The target was the FAD assembly factor SdhE, from unclassified Gammaproteobacteria.

Target sequence: MNVLRINYNLISTGRNSFPMKDVDYRKIGWRARRGMWELDLLLVPYCKEVLMSLPRSAQETFSRLLEEEDADLLSWFSRESSPDDEDFEAMIVAILDWKRKSVHQA

Starting minibinder sequence: QAFDDALETEEDIRRAKESARRLAERIRRLIRESPDELDPEDLREYRRKLEKLERIAGSPNASLRVIAMIILLLFELLAEIYRALRRARQ

Folding the sequences together gives this model.
């Protein structure tokens, strides 16, 4: 179950997409750009390459995560602290795991 | 994808180096503030890793791709240290 949810990012379905995809995706992409390079490096590529392949609930979690303060996001991504929200915690871990794999392939 | 097309600019490289420097300073501060909570051998390795990453990111010839990799490795080092601190504190 967890492996399938994490690995869903790697399996393209090719379907004509989620009903609100185009509007939400572009807005989410602009929100992912924070101006702090530490966060932009993690958030922007994930948004562009993975978000569309995620289940709707995970897309909503990512959108909600972007509403958090930069200081909180940095604390969570550096693992200084963990968010109280379990969905946020899972998303932070998923983003870090994905980026680590991308760096290794490079 | 955002980085595949990029023609590196001096501005992008400068900003990436600032980002790496900020993360490195967070690690240095964390090590300085918690020396008694961490195993001395681990502290030595954290310092060695940090110094290596700082040297690479600070190189005049470092590419944007290399600096981005260093930033990610600095995040991983931070996470490693915080995990060790949590274990020490129970």
């Amino acid at each position: 179950m967890n492996v399938l949810r994490i690995n869903y990012n790697l399996i393209s379905t090719g379907r004509n997409s989620f009903p609100m995809k185009d509007v939400d995706y572009r807005k989410i992409g602009w929100r992912a750009r924070r101006g702090m390079w530490e966060l932009d490096l993690l958030l922007v590529p994930y948004c562009k390459e993975v978000l569309m392949s995620l289940p709707r609930s995970a897309q909503e979690t990512f959108s909600r995560l972007l509403e958090e303060e930069d200081a909180d996001l940095l604390s969570w991504f550096s693992r200084e602290s963990s968010p109280d929200d379990e969905d946020f915690e899972a998303m932070i871990v998923a983003i870090l795991d994905w980026k680590r794999k991308s760096v290794h392939q490079a | 994808q955002a980085f595949d097309d990029a023609l590196e600019t001096e501005e992008d490289i400068r900003r990436a180096k600032e980002s790496a420097r900020r993360l490195a300073e967070r690690i240095r501060r964390l090590i300085r503030e918690s020396p008694d909570e961490l195993d001395p051998e681990d502290l030595r390795e954290y310092r060695r890793k940090l110094e290596k990453l700082e040297r690479i990111a600070g190189s005049p010839n470092a590419s944007l791709r290399v600096i981005a990799m260093i930033i990610l490795l600095l995040f991983e080092l931070l996470a490693e240290i915080y995990r060790a601190l949590r274990r020490a504190r129970q």

Every complex described here was modelled, and the binding outcomes are predictions drawn from those models, not measurements.

The first mutant introduced Y to V at position 82, in the binder's third helix, and predicted binding declined. The tyrosine had rested against R79 and E80 in a target loop, and with valine the binder could not be placed reliably. A short, branched side chain probably could not reach the loop as the ring had.

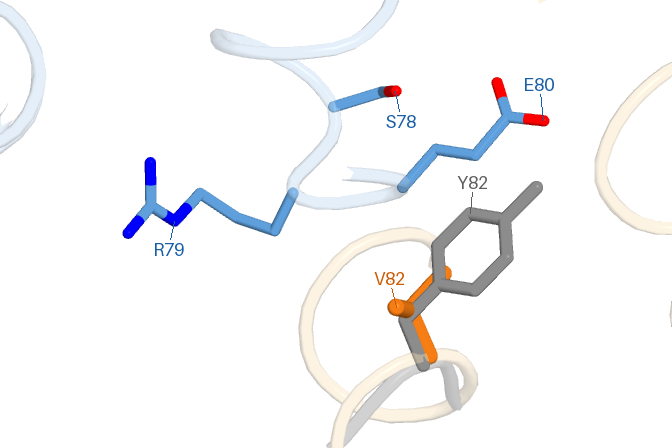
Y to V at position 82, overlaid on the parent's pose, with the old side chain gray, the new one orange and target S78, R79 and E80 blue. These views use one predicted model apiece and draw its polar contacts as dashes; the text goes by what most predictions agree on, which may be fewer bonds.

With A to F at position 2 and E to K at position 76, modelled affinity appeared far lower than that of the parent, still the starting design. Binder A2, in helix 1, had only grazed target K48, whereas E76, in helix 3, had formed a salt bridge with target R100. No convincing complex emerged. Setting lysine opposite arginine was a likely cause, though the added phenylalanine could have contributed.

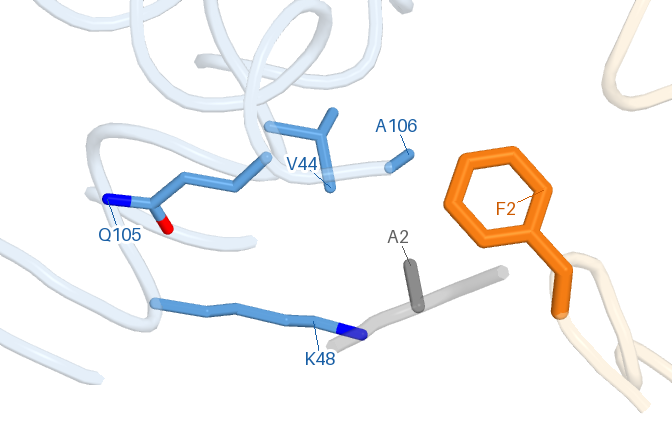
A to F at position 2, overlaid on the parent's pose, with target V44, K48, Q105 and A106.

The mutant carrying I to E at position 71 and L to K at position 72 was predicted to bind far less tightly than the parent. Both sat in helix 3, I71 against target W37 and L41, and L72 against target K99 and V103. The binder no longer docked convincingly, presumably because burying charges on this largely nonpolar surface meant stripping away their water for little return.

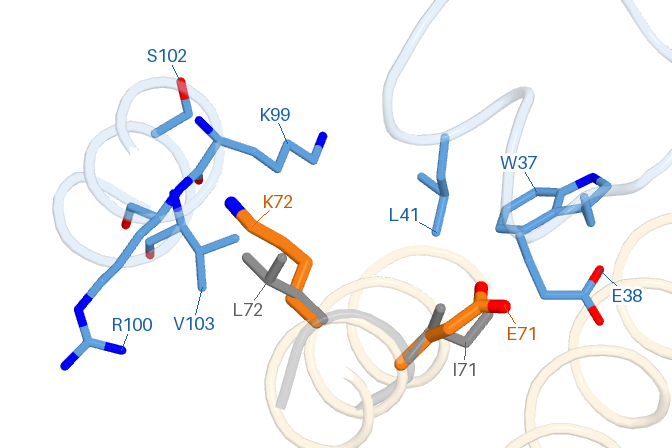
I to E at position 71 and L to K at position 72, overlaid on the parent's pose, near target W37, L41, K99 and V103.

Introducing K to D at position 52 and L to V at position 64 improved predicted binding, and this mutant became the parent. Position 52, in helix 2, made no lasting contact with the target either way, while valine 64, in helix 3, leaned on target W37 just as leucine had. The contacts did not explain the gain, and neither substitution could be credited alone.

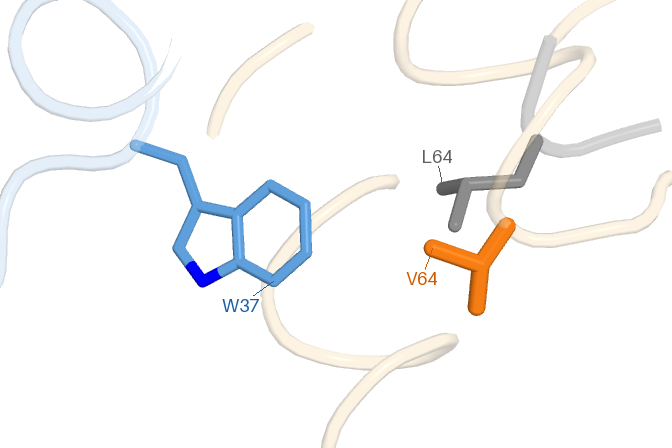
L to V at position 64, with target W37.

For L to E at position 72, computed affinity seemed lower than the new parent's. Leucine had lain among target L41, L42, K99 and V103, but glutamate kept only L41. The binder shifted: its S19 and A68 met target W37, its R15 left that ring, its M69 left target V103, and S19 lost a hydrogen bond to the backbone of target E38. Even with a lysine nearby, the site apparently preferred hydrocarbon to a carboxylate.

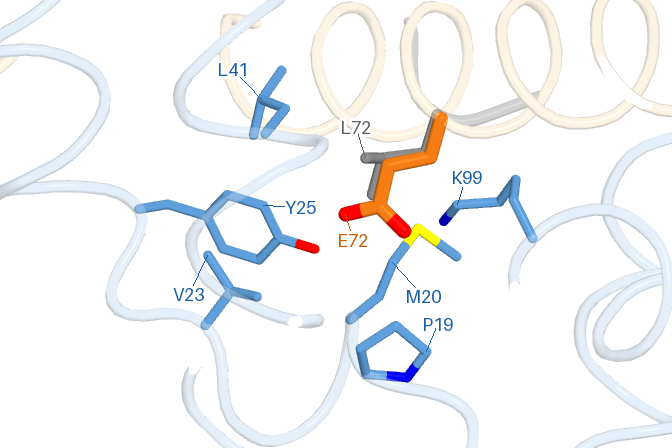
L to E at position 72, with the parent overlaid on the new pose, near target Y25, L41 and K99.

The mutant with S to P at position 19, in helix 1, was expected to bind less tightly than the parent. Serine had hydrogen-bonded to both the side chain and backbone of target E38. Proline touched target W37 and E38 but made neither bond. Lacking an amide hydrogen, it may also have distorted the helix, so the lost bonds were not necessarily the cause.

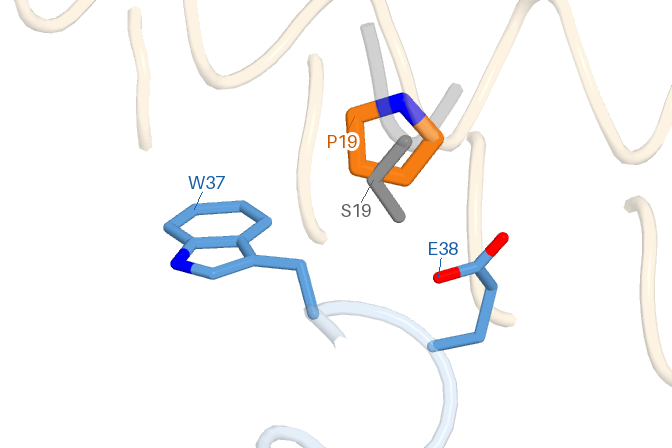
S to P at position 19, with target W37 and E38.

Putting in E to I at position 76 brought a decline in predicted binding. In this parent the glutamate only brushed target R100 and H104, whereas isoleucine settled against K99 and R100. The binder moved, however. Its R15 left target W37, its R26 left target L74, and its S19 gained W37 but lost the bond to the E38 backbone. Binder R86 also approached target R79, and that repulsion, with the lost contacts, may have outweighed the new packing.

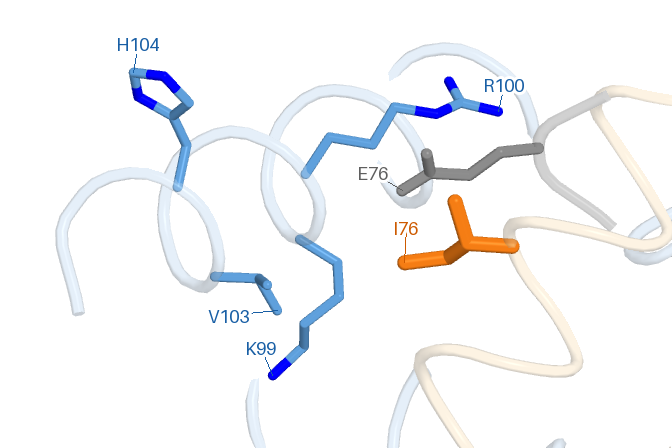
E to I at position 76, with target K99, R100, V103 and H104.

With E to Q at position 76, modelled affinity again looked lower than the parent's. The glutamate's light touch on target R100 and H104 gave way to no persistent contact. Since glutamine is nearly the same shape but neutral, this suggested that the negative charge was useful near R100 even without a close salt bridge.

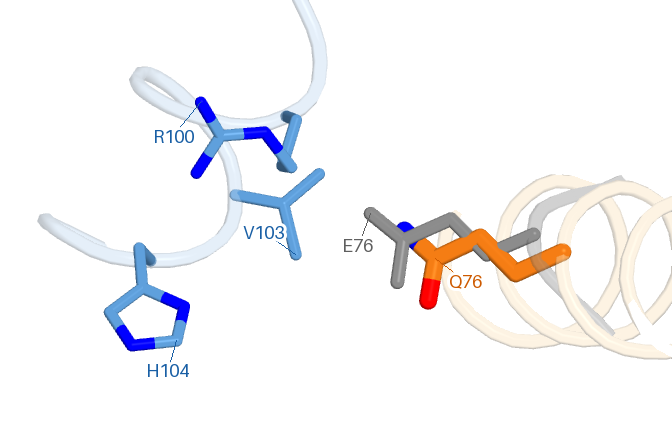
E to Q at position 76, with target R100, V103 and H104.

A mutant pairing D to Y at position 12 with L to K at position 23 was predicted to bind far less tightly than the parent. In helix 1, D12 had skimmed target W37 and L23 had rested on target E38. One might have imagined tyrosine stacking on the tryptophan and lysine pairing with the glutamate, but no dependable arrangement emerged to support either idea or to show which substitution did the damage.

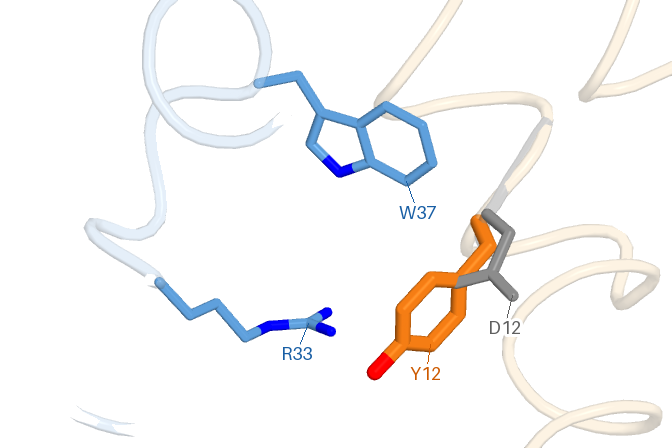
D to Y at position 12, overlaid on the parent's pose, with target R33 and W37.

Introducing L to K at position 78 gave a steep fall in predicted binding. This helix 3 leucine had sat against target S78, and with lysine the binder's placement became uncertain. Although its partner was polar, the leucine probably filled a sheltered space where a charged amine could not stay hydrated.

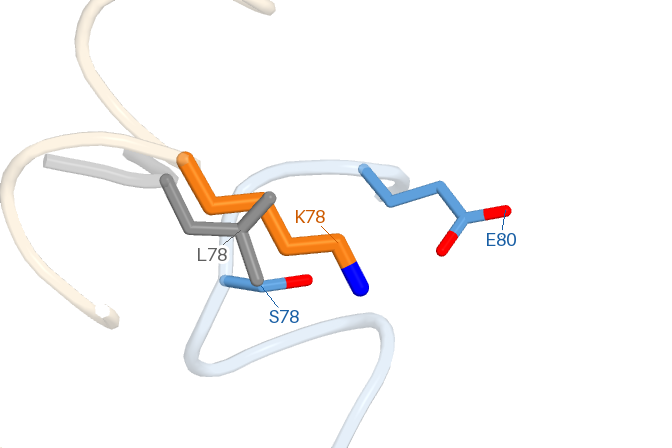
L to K at position 78, with target S78 and E80.

For E to Y at position 76 together with R to K at position 86, computed affinity appeared lower than the parent's. Tyrosine reached further than glutamate, contacting target L96 and R100 and hydrogen-bonding to their backbone, and binder D12 gained contact with target W37. Late in helix 3, however, lysine lost the arginine's hydrogen bond to the backbone of target R79. That loss, the missing charge at 76, or both could have outweighed the additions.

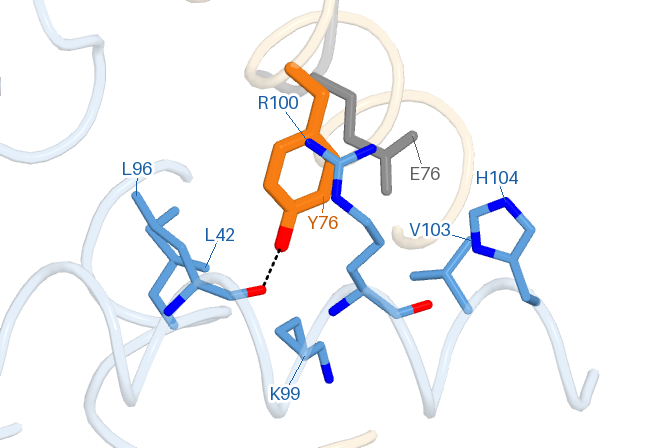
E to Y at position 76, near target L96, K99, R100 and H104.

The mutant with S to K at position 19 was expected to hold the target far less tightly than the parent. Serine had fitted closely against target E38, hydrogen-bonding to it, and lysine left no trustworthy model of the complex. Its charge was complementary, but there was probably too little room for so long a side chain.

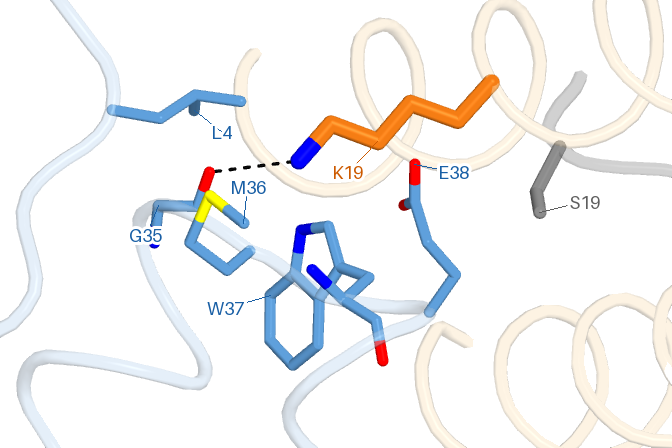
S to K at position 19, near target G35, M36, W37 and E38.

Introducing I to V at position 71 raised predicted binding, and this mutant took over as parent. Isoleucine had been touching only target L41, whereas the smaller valine met W37, E38 and L41. Binder S19 and A68 also gained W37, and binder E76 closed on target R100, although S19 lost its bond to the E38 backbone and binder M69 left target V103. Removing one carbon plausibly let the helices settle closer around the tryptophan while keeping the patch nonpolar.

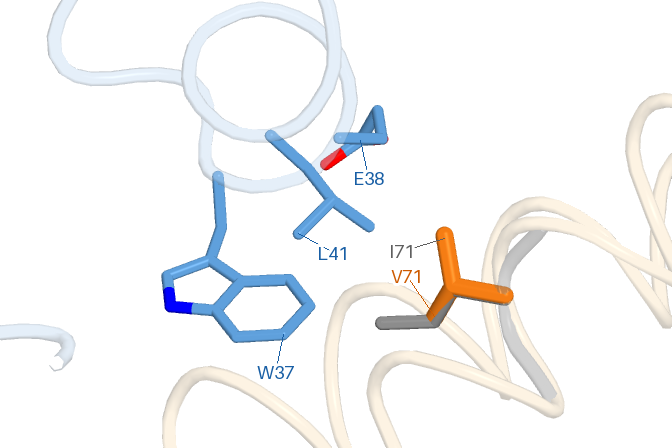
I to V at position 71, with the previous parent overlaid on the new pose, beside target W37, E38 and L41.

With S to A at position 19, modelled affinity seemed higher than the parent's, and the substitution was carried forward. Alanine kept the contacts with target W37 and E38 while giving up serine's remaining hydrogen bond to E38, so that bond was evidently dispensable. A small side chain that favors a helix and is easily buried may have mattered more, which would also fit the proline and lysine results.

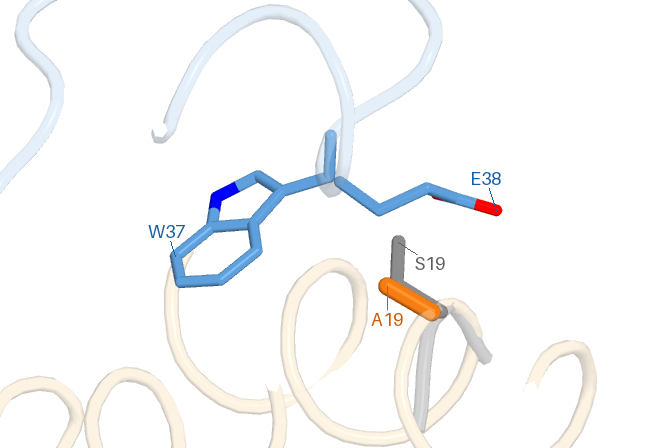
S to A at position 19, with target W37 and E38.

The mutant combining R to K at position 22 and R to A at position 26, both in helix 1, was predicted to bind far less tightly than the parent. Lysine 22 preserved the salt bridge to target E38, but alanine 26 lost both the packing against target L74 and the salt bridge to target E80. Binder V71 also slipped off E38. The contacts pointed to R26 as the greater loss, though it was never changed alone.

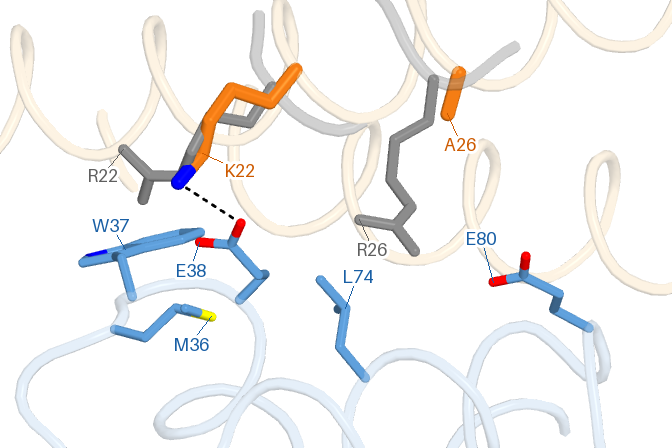
R to K at position 22 and R to A at position 26, near target W37, E38, L74 and E80.

Bringing in A to V at position 19 and R to V at position 26 produced a large drop in predicted binding. Alanine had been tucked against target W37 and E38, and arginine had engaged target L74 and E80; the mutant could not be positioned with any certainty. Valine may have been too bulky at the first site and too short and uncharged at the second, but the effects could not be separated.

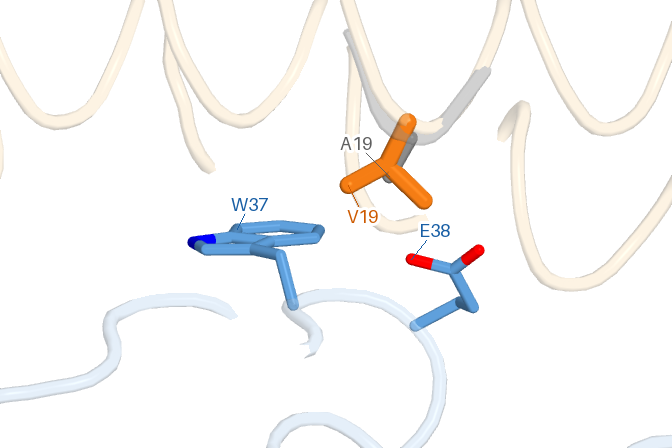
A to V at position 19, overlaid on the parent's pose, with target W37 and E38.

For L to F at position 72, computed affinity looked about the same as the parent's, and leucine stayed. Phenylalanine kept target K99 and exchanged L41 for L42, R100 and V103. Binder M69 regained target V103, and binder L23 met target E38 as V71 left it. The site apparently accepted a larger hydrophobic group, but the wider reach brought no clear benefit.

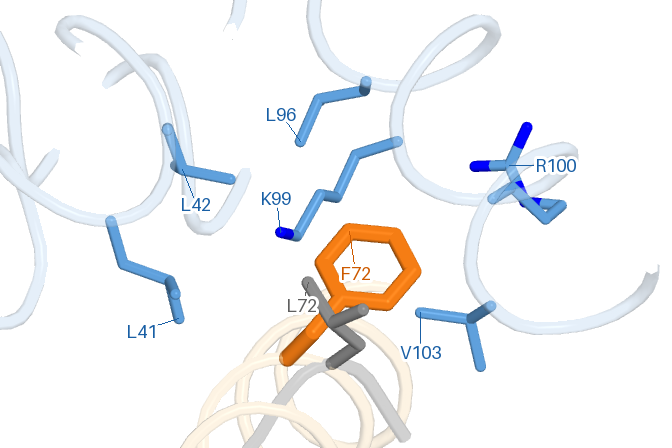
L to F at position 72, near target L41, L42, K99, R100 and V103.

The mutant with A to D at position 2 and L to Y at position 53 was expected to bind about as tightly as the parent, and was not kept. Neither position, in helices 1 and 2 respectively, held on to the target before or after. Elsewhere, binder D12 gained target W37 as A68 and V71 lost it, binder R22 and L23 settled against target E38, and binder R26 lost its salt bridge to target E80. These indirect changes may have roughly cancelled.

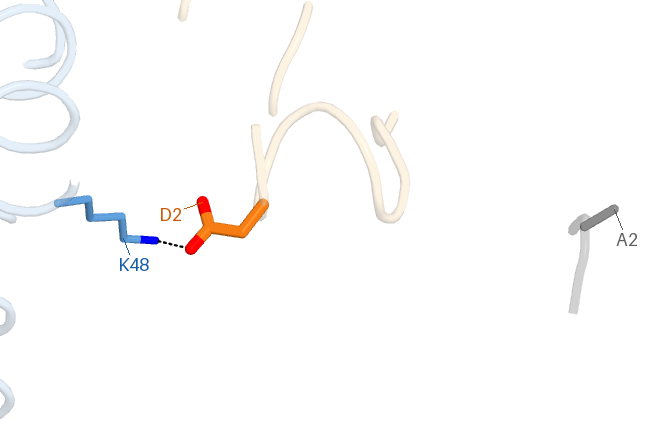
A to D at position 2, with the parent overlaid on the new pose, beside target K48.

Introducing A to K at position 68, in helix 3, sharply reduced predicted binding. Lysine still touched target W37 and L41, as alanine had, but binder V71 lost target W37 and E38, while binder L23 gained E38. The long, charged side chain probably crowded the nonpolar patch and lifted the neighboring valine away.

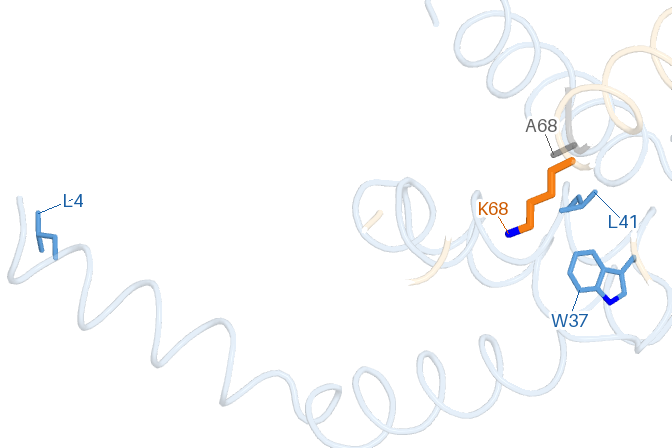
A to K at position 68, with target L4, W37 and L41.

The best design overall was therefore the parent that carried S to A at position 19, K to D at position 52, L to V at position 64 and I to V at position 71. Its predicted binding was far better than the starting design's, and its interface was modelled with confidence.

Final sequence: QAFDDALETEEDIRRAKEAARRLAERIRRLIRESPDELDPEDLREYRRKLEDLERIAGSPNASVRVIAMIVLLLFELLAEIYRALRRARQ

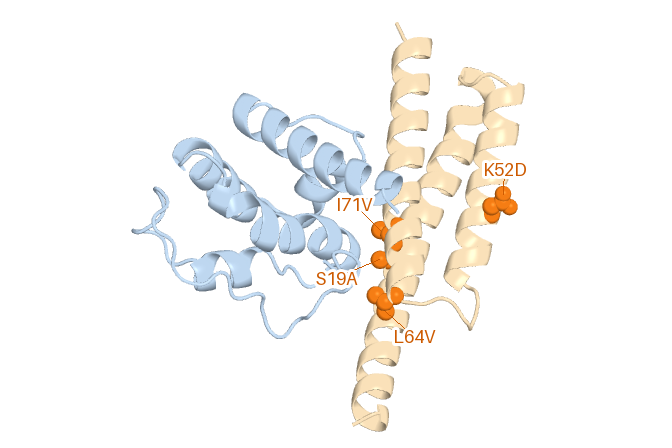
The whole final complex, with the target pale blue, the binder pale orange and the side chains that differ from the start as orange spheres.

Taken together, the predictions favored a close, nonpolar fit of binder helices 1 and 3 around target W37, E38 and L41, with small side chains at its center: alanine at 19 and 68, and valine at 71. Binder R15 and A16 also covered the tryptophan. Larger hydrophobic residues suited the adjoining surface, with leucine or phenylalanine at 72, leucine at 78 against target S78, and tyrosine at 82 against target R79 and E80. Binder F75 spanned target E38, L42, L74, F77 and S78, but was never varied, so its importance rested on contacts alone.

Around this core, the models favored complementary charges, with binder R22 facing target E38, R26 reaching target L74 and E80, and E76 paired with target R100, while binder R86 bonded to the backbone of target R79. The case for glutamate at 76 was the most direct, since the arginines were changed only in double mutants. The predictions argued against charges at binder positions 68, 72 and 78, and probably 71, against proline or lysine at 19, against shrinking 82 to valine, and against trading the negative charge at 76 for extra packing.